Tuning a nanobody against dihydrofolate reductase

The target is a dihydrofolate reductase from Gammaproteobacteria: MDISLIVALANERVIGKLGTIPWELSHDMLWFKYHTLNKPIIMGRKTFDSIGKKPLLNRFNIVLSRSLVQNRYASDLVFVSTPEEALWISAKICNYFISEVMVIGGAQIYDLFLPYVNHLYITYINMNVFGDVFFPSYREGEWNEIFTRSYCLFPFVNYTYCFKIFERCVKYYYNL

The starting binder is a 112-residue nanobody: EVQLVESGGGLVQAGGSLRLSCVASGITLSNRFTAWYRQPPGNERDWVATIWRDVINYADSVKGRFTVSRDNAKNTLYLQMNSLEPEDTATYYCWDLQLDIWGQGTLVTVSS

Modelled complex:
């Protein structure tokens, strides 16, 4: 099982403002869906609340929270209290065809899992946004860019965006 | 009220086969993360297998000998156990992750 992370960043690694995403980008939503569909996904309670307290369809939703469990009867949704539990469940969902778990945020969850992540799925949005939530910095030379595609939004938009995939040079192997 | 009820355990000679059943009530197994565990005499519960939709995983000690299946019409999870060894002697339990509930178990004894 490979541990992967997906995030959208504005300039200066801004990922949010006051618990919300300050931009809407339909291509980023398609990118997110394409790379998370049919996979286990790990998120924090704040992220779960921000998506409406309902599991994302056609994915196994793992919410890392120490709070009282809600909606225990919902299909494809579980609440866990430790990162170790989240990874154990993810490994039992993965098989020959489903080989990675996707960490989808927020900031605390990114910090927690980033040391073990082998693939970064990043949307870079070239815009300046005032925000108070940031993606962790990572060391130069630890990551190889293995995919990039850049886009301009429709005429007269003052920003570009690109999708990139990075692979960690010295991979972490989850064993259990 | 949700219940999981295991059955099909018994005494079998080494090299033999058994099929265990876990019948669920109060939940529908088709979209649940469920598992088989076993507890050997005097030991802790050990993971045997998991099933979520069509994804099945086995512990290394049973891979190739045990098969999990589910009958959605009967709301029943099965464990087909072939080439049984004395080390497979245990009480076998089914488990639902999301509710953290267990059945009462069914005893399997494998004689040499």

The site combines a helical stretch of the target (W88, I89, K92, I93), neighboring strand residues (F60, L77, V78) and a loop running from R72 to D76. Numbering is sequential along each chain and follows no antibody scheme. Every structure and every verdict on binding here comes from computation, not measurement.

Each candidate is compared with the parent sequence, meaning the best design so far. Changed residues always belong to the binder, and the partners they touch belong to the target.

Candidate 1. S30→K changes a CDR1 serine that has no steady contact. Against the parent sequence, predicted binding is stronger, and the change is kept. K30 only grazes target S75, but binder N31 gains a backbone hydrogen bond with D76, and binder R32 engages R72 and Y73 more closely. The benefit may be indirect, through a better-seated CDR1.

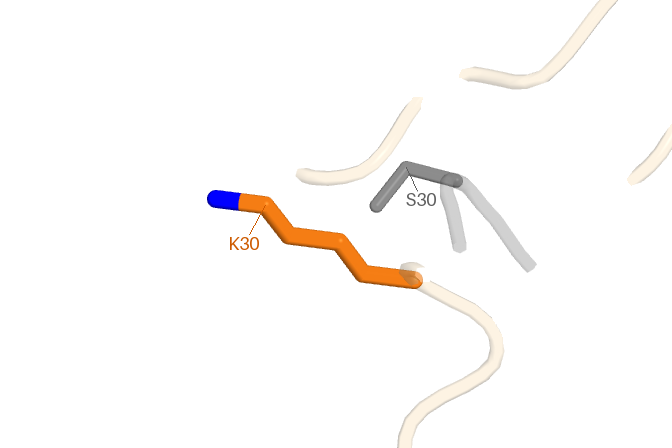
S30→K, with the old side chain gray and the new one orange; target residues, blue in other close-ups, are too distant to draw. Only one of the repeated predictions is pictured each time, with dashes for its possible hydrogen bonds; the text counts only contacts that most of the models share.

Candidate 2. F33→L replaces a CDR1 ring that rests against target W88, I89 and K92. Predicted affinity goes down, so the parent sequence stays. L33 meets F60 and I93 instead, and in this background the new partners apparently do not make up for the old.

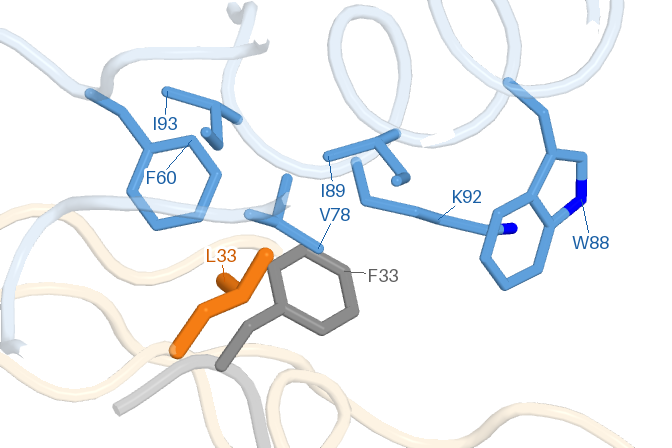
F33→L among target F60, W88, I89, K92 and I93.

Candidate 3. R32→H, F33→Y and V55→I alter residues that respectively bond to the target's R72–A74 backbone, lean on its helix, and touch F60 and I93. Carrying these, the binder is expected to attach far less firmly. No reliable pose emerges, so contacts cannot explain the loss.

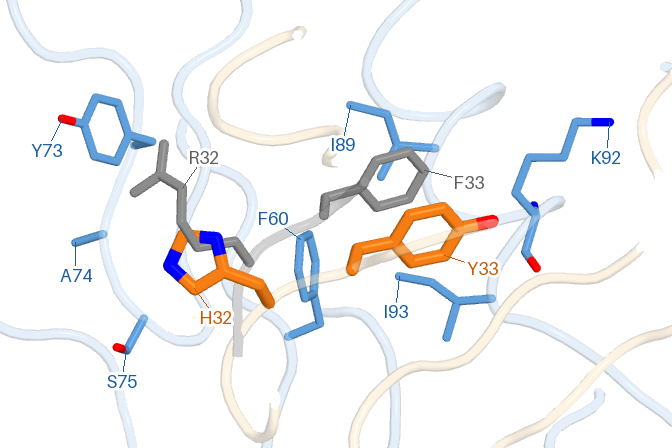
F33→Y and R32→H near target F60, Y73, I89 and K92.

Candidate 4. N57→T, L99→A and D100→G come together. N57 in CDR2 bonds to the backbone of target K92 and C94, while in CDR3, L99 lies against R72 and Y73 and D100 skims R72. Modeling suggests a large loss of affinity. T57 keeps the K92 bond but misses C94, and A99 and G100 only brush the target. The shorter side chains may lack the reach.

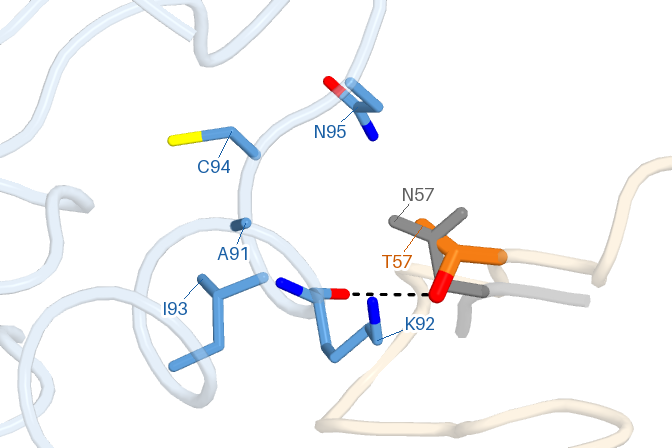
N57→T beside target K92, I93 and C94.

Candidate 5. F33→L returns with W95→R and L99→I. F33 touches the target helix, W95 in CDR3 has no steady partner, and L99 meets R72 and Y73. Against the parent sequence, predicted binding is stronger, and all three carry forward. L33 nestles against F60 and I93, R95 grazes W88, and I99 keeps Y73. Since F33→L alone fares worse, one or both CDR3 changes probably make the difference, though the contacts do not show how.

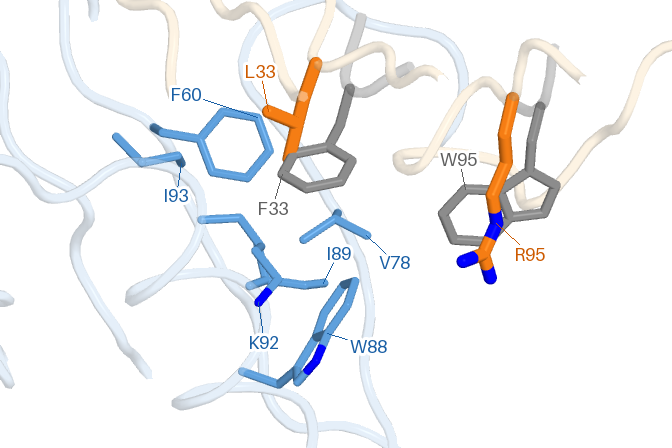
F33→L and W95→R near target F60, W88 and I93.

Candidate 6. R32→N, R53→K and I99→L alter a hydrogen bond to the target's Y73 backbone, a CDR2 salt bridge with D76, and a contact with Y73. Predicted affinity goes down. L99 still meets Y73, but N32 and K53 find no steady partner. Lysine keeps the charge, so arginine's reach and forked tip may be what D76 needs.

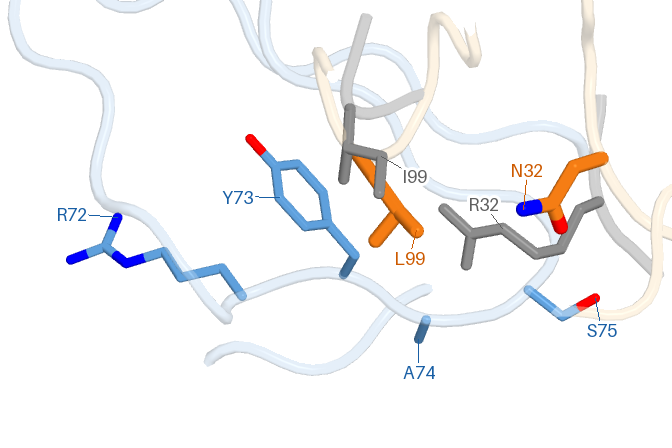
I99→L and R32→N beside target R72 through S75.

Candidate 7. R53→I, I56→L and N57→S all fall in CDR2. R53 pairs with target D76, I56 skims N95, and N57 bonds to the K92–C94 backbone. With these changes, the binder is expected to hold far less firmly. All three new side chains make only glancing contact, so the lost salt bridge and hydrogen bonds are the likely cost.

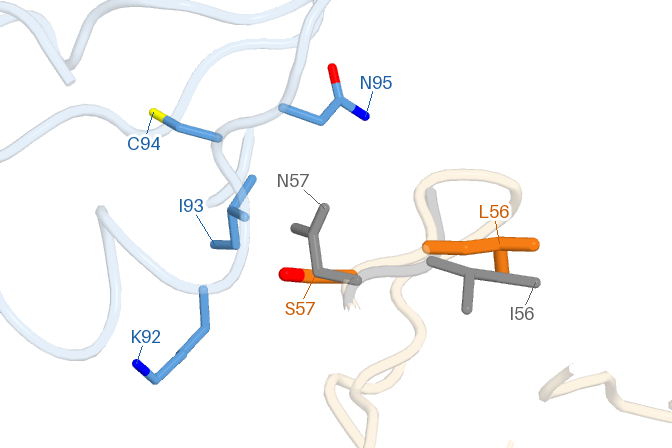
N57→S and I56→L beside target K92 through N95.

Candidate 8. R32→N and L33→F accompany W52→Y. R32 bonds to target Y73, and L33 touches F60 and I93. W52 in CDR2 spans N38, R59, F60 and I93 and hydrogen-bonds to D76. Modeling suggests that affinity falls sharply. The binder adopts a different pose, with Y52 on W88, F33 on W88 and I89, and N32 unengaged. Tryptophan's broad ring may help fix the parent's orientation.

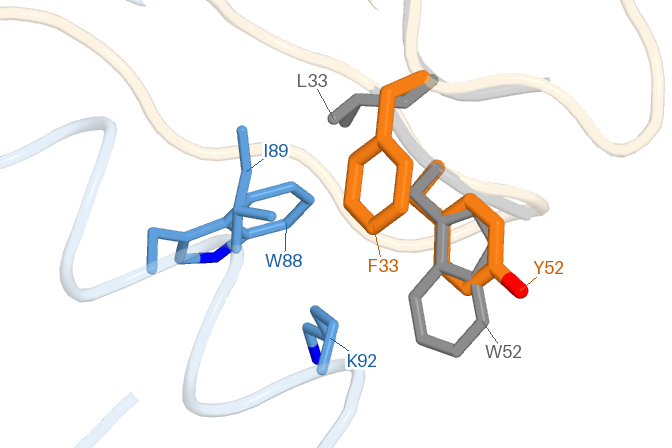
W52→Y and L33→F near target W88, I89 and K92, with the old binder laid onto the new pose.

Candidate 9. L97→K changes a CDR3 leucine that rests on target W88. Against the parent sequence, predicted binding is far weaker. K97 reaches W88 and I89, but binder W52 loses N38, V55 loses I98, and N57 loses its bond to I93. A charge on this greasy patch probably costs energy and unsettles the wider interface.

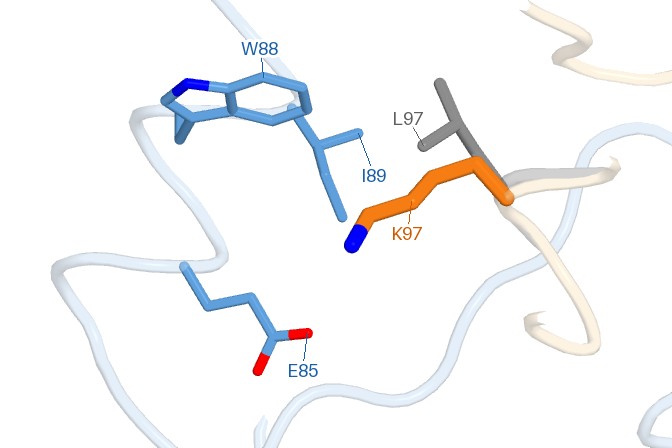
L97→K beside target E85, W88 and I89.

Candidate 10. L33→T, R53→K and N57→H alter the contact with target F60 and I93, the D76 salt bridge, and the bonds to the K92–C94 backbone. Predicted affinity drops steeply. There is no dependable pose to show which change matters most.

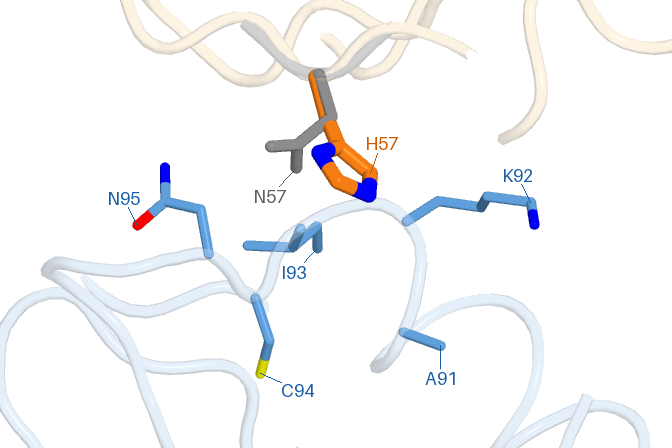
N57→H near target K92 through N95, with the variant laid onto the parent's pose.

Candidate 11. R32→Y, W52→R and R53→Y replace a partner of target Y73 and both side chains that bond to D76. Carrying these, the binder is expected to attach far less firmly. Its placement is uncertain, but swapping the order of ring and charge plausibly spoils the fit around D76.

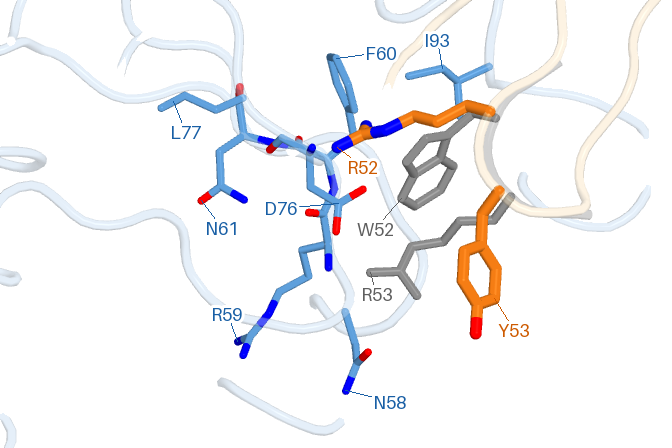
W52→R and R53→Y near target R59, F60 and D76, overlaid on the parent's pose.

Candidate 12. N31→D, L33→I and L97→G change residues that respectively skim target S75 and D76, touch F60 and I93, and cover W88. Modeling suggests a large loss of affinity, with no trustworthy pose. An acid near D76 could be repelled, and glycine has no side chain to offer W88.

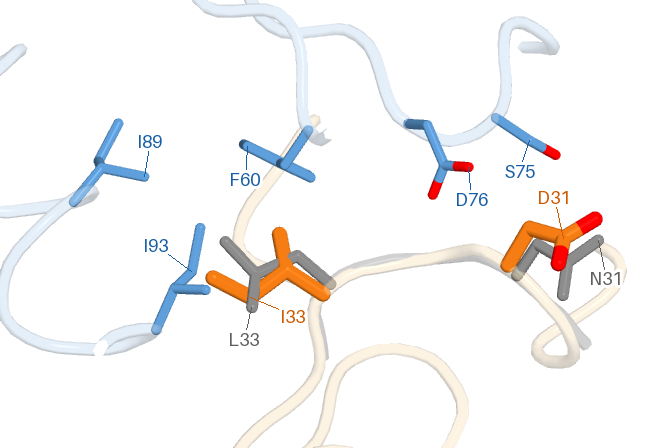
L33→I and N31→D near target F60, S75, D76 and I93.

Candidate 13. L33→D and L97→F change the leucines on target F60 and W88, while Q98→Y replaces a CDR3 glutamine bonded to the backbone of A74 and L77. Against the parent sequence, predicted binding is far weaker. The pose is unresolved, though burying an acid beside F60 is one plausible penalty.

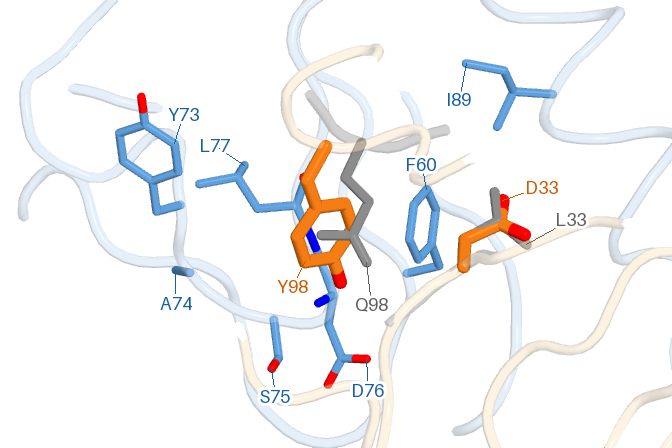
Q98→Y and L33→D near target F60, A74 and L77, overlaid on the parent's pose.

Candidate 14. L33→M, W52→Y and L97→P alter two partners of target F60 and I93 and one of W88. Predicted affinity goes far down, and no convincing pose appears. The smaller ring may cover less surface, and proline may distort CDR3.

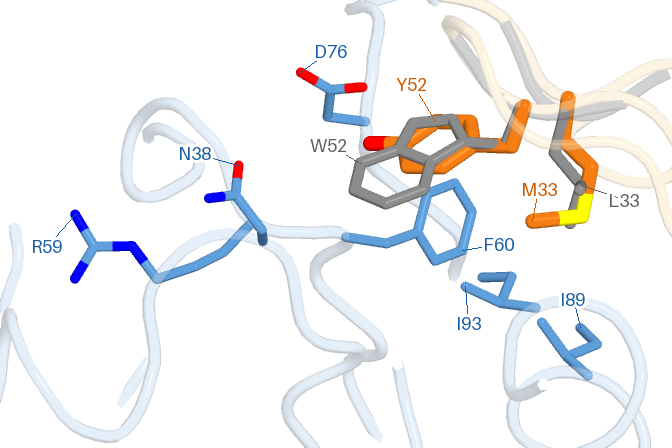
W52→Y and L33→M near target F60, D76 and I93, overlaid on the parent's pose.

Candidate 15. W52→V, N57→T and I99→D change residues that meet target F60 and D76, the K92–C94 backbone, and Y73, respectively. With these, the binder is expected to hold far less firmly. It cannot be placed reliably, but valine's small size and inability to hydrogen-bond could contribute.

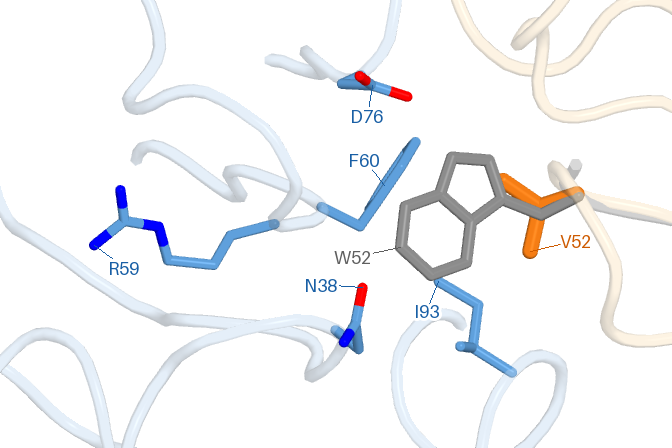
W52→V near target N38, R59, F60, D76 and I93, overlaid on the parent's pose.

Candidate 16. T50→M, W52→L and Q98→L replace residues that hydrogen-bond to target K92, to D76, and to A74 and L77, respectively. Modeling suggests that affinity falls sharply. No clear pose results, and replacing so much polar chemistry with greasy side chains is a possible cause.

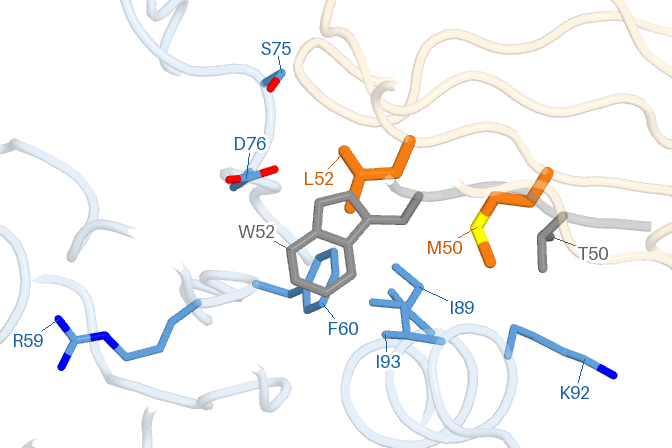
W52→L and T50→M near target F60, D76, K92 and I93.

Candidate 17. N31→H, R53→V and I99→Q alter a light touch on target S75 and D76, the D76 salt bridge, and a contact with Y73. Against the parent sequence, predicted binding is far weaker. H31 hydrogen-bonds to D76 and Q99 to the backbone of N71 and R72, while V53 has no steady partner. The added bonds apparently cannot replace the salt bridge and the nonpolar contact with Y73.

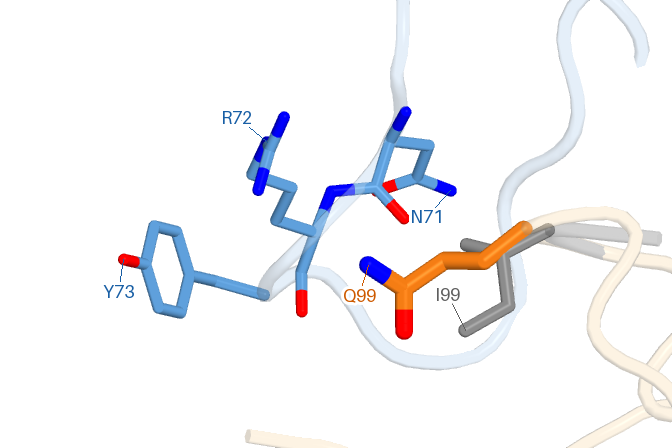
I99→Q beside target N71, R72 and Y73.

Candidate 18. N31→R, R32→L and R53→A change residues facing the target loop, where they respectively skim S75 and D76, bond to Y73, and pair with D76. Predicted affinity drops steeply. Without a credible pose the cause is uncertain, although alanine cannot keep the salt bridge.

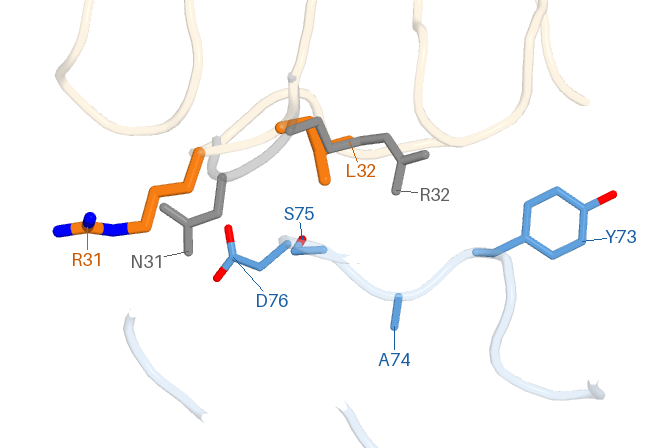
N31→R and R32→L beside target Y73 through D76, overlaid on the parent's pose.

The best design is candidate 5, which carries S30→K, F33→L, W95→R and L99→I. It has a confidently modeled interface and is predicted to bind far better than the start.

Its sequence is: EVQLVESGGGLVQAGGSLRLSCVASGITLKNRLTAWYRQPPGNERDWVATIWRDVINYADSVKGRFTVSRDNAKNTLYLQMNSLEPEDTATYYCRDLQIDIWGQGTLVTVSS

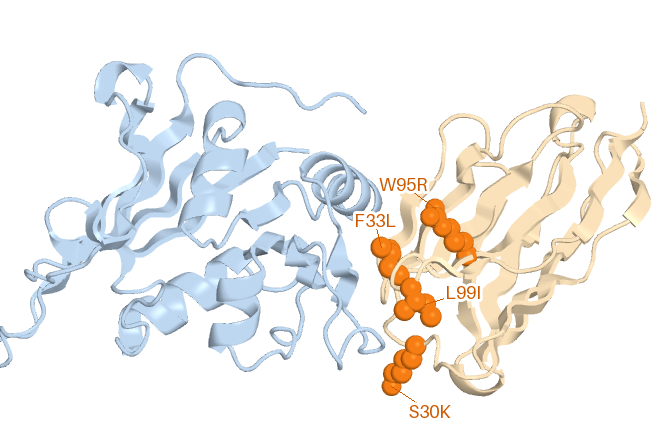
The final complex, with the target pale blue, the binder pale orange, and side chains that differ from the start as orange spheres.

What does this target want? In CDR2, the predictions favor a broad tryptophan at 52 against target F60 and I93, an arginine at 53 to pair with D76, and T50 and N57 to hydrogen-bond to the backbone at the helix's end. On the target's loop side, they favor binder R32 and Q98 for further hydrogen bonds to the backbone. These positions change only in groups, so their individual importance is inferred.

The predictions also favor nonpolar side chains on the target's aromatic rings: binder L97 on W88, I99 on Y73, and L33 on F60, the last only in the company of R95 and I99. At the rim, lysine at binder position 30 helps despite little direct contact.

The clearest thing to avoid is lysine at binder position 97, which alone causes a large predicted loss. The predictions also disfavor every combination tried that replaces binder W52, R53 or N57, even when new hydrogen bonds form elsewhere.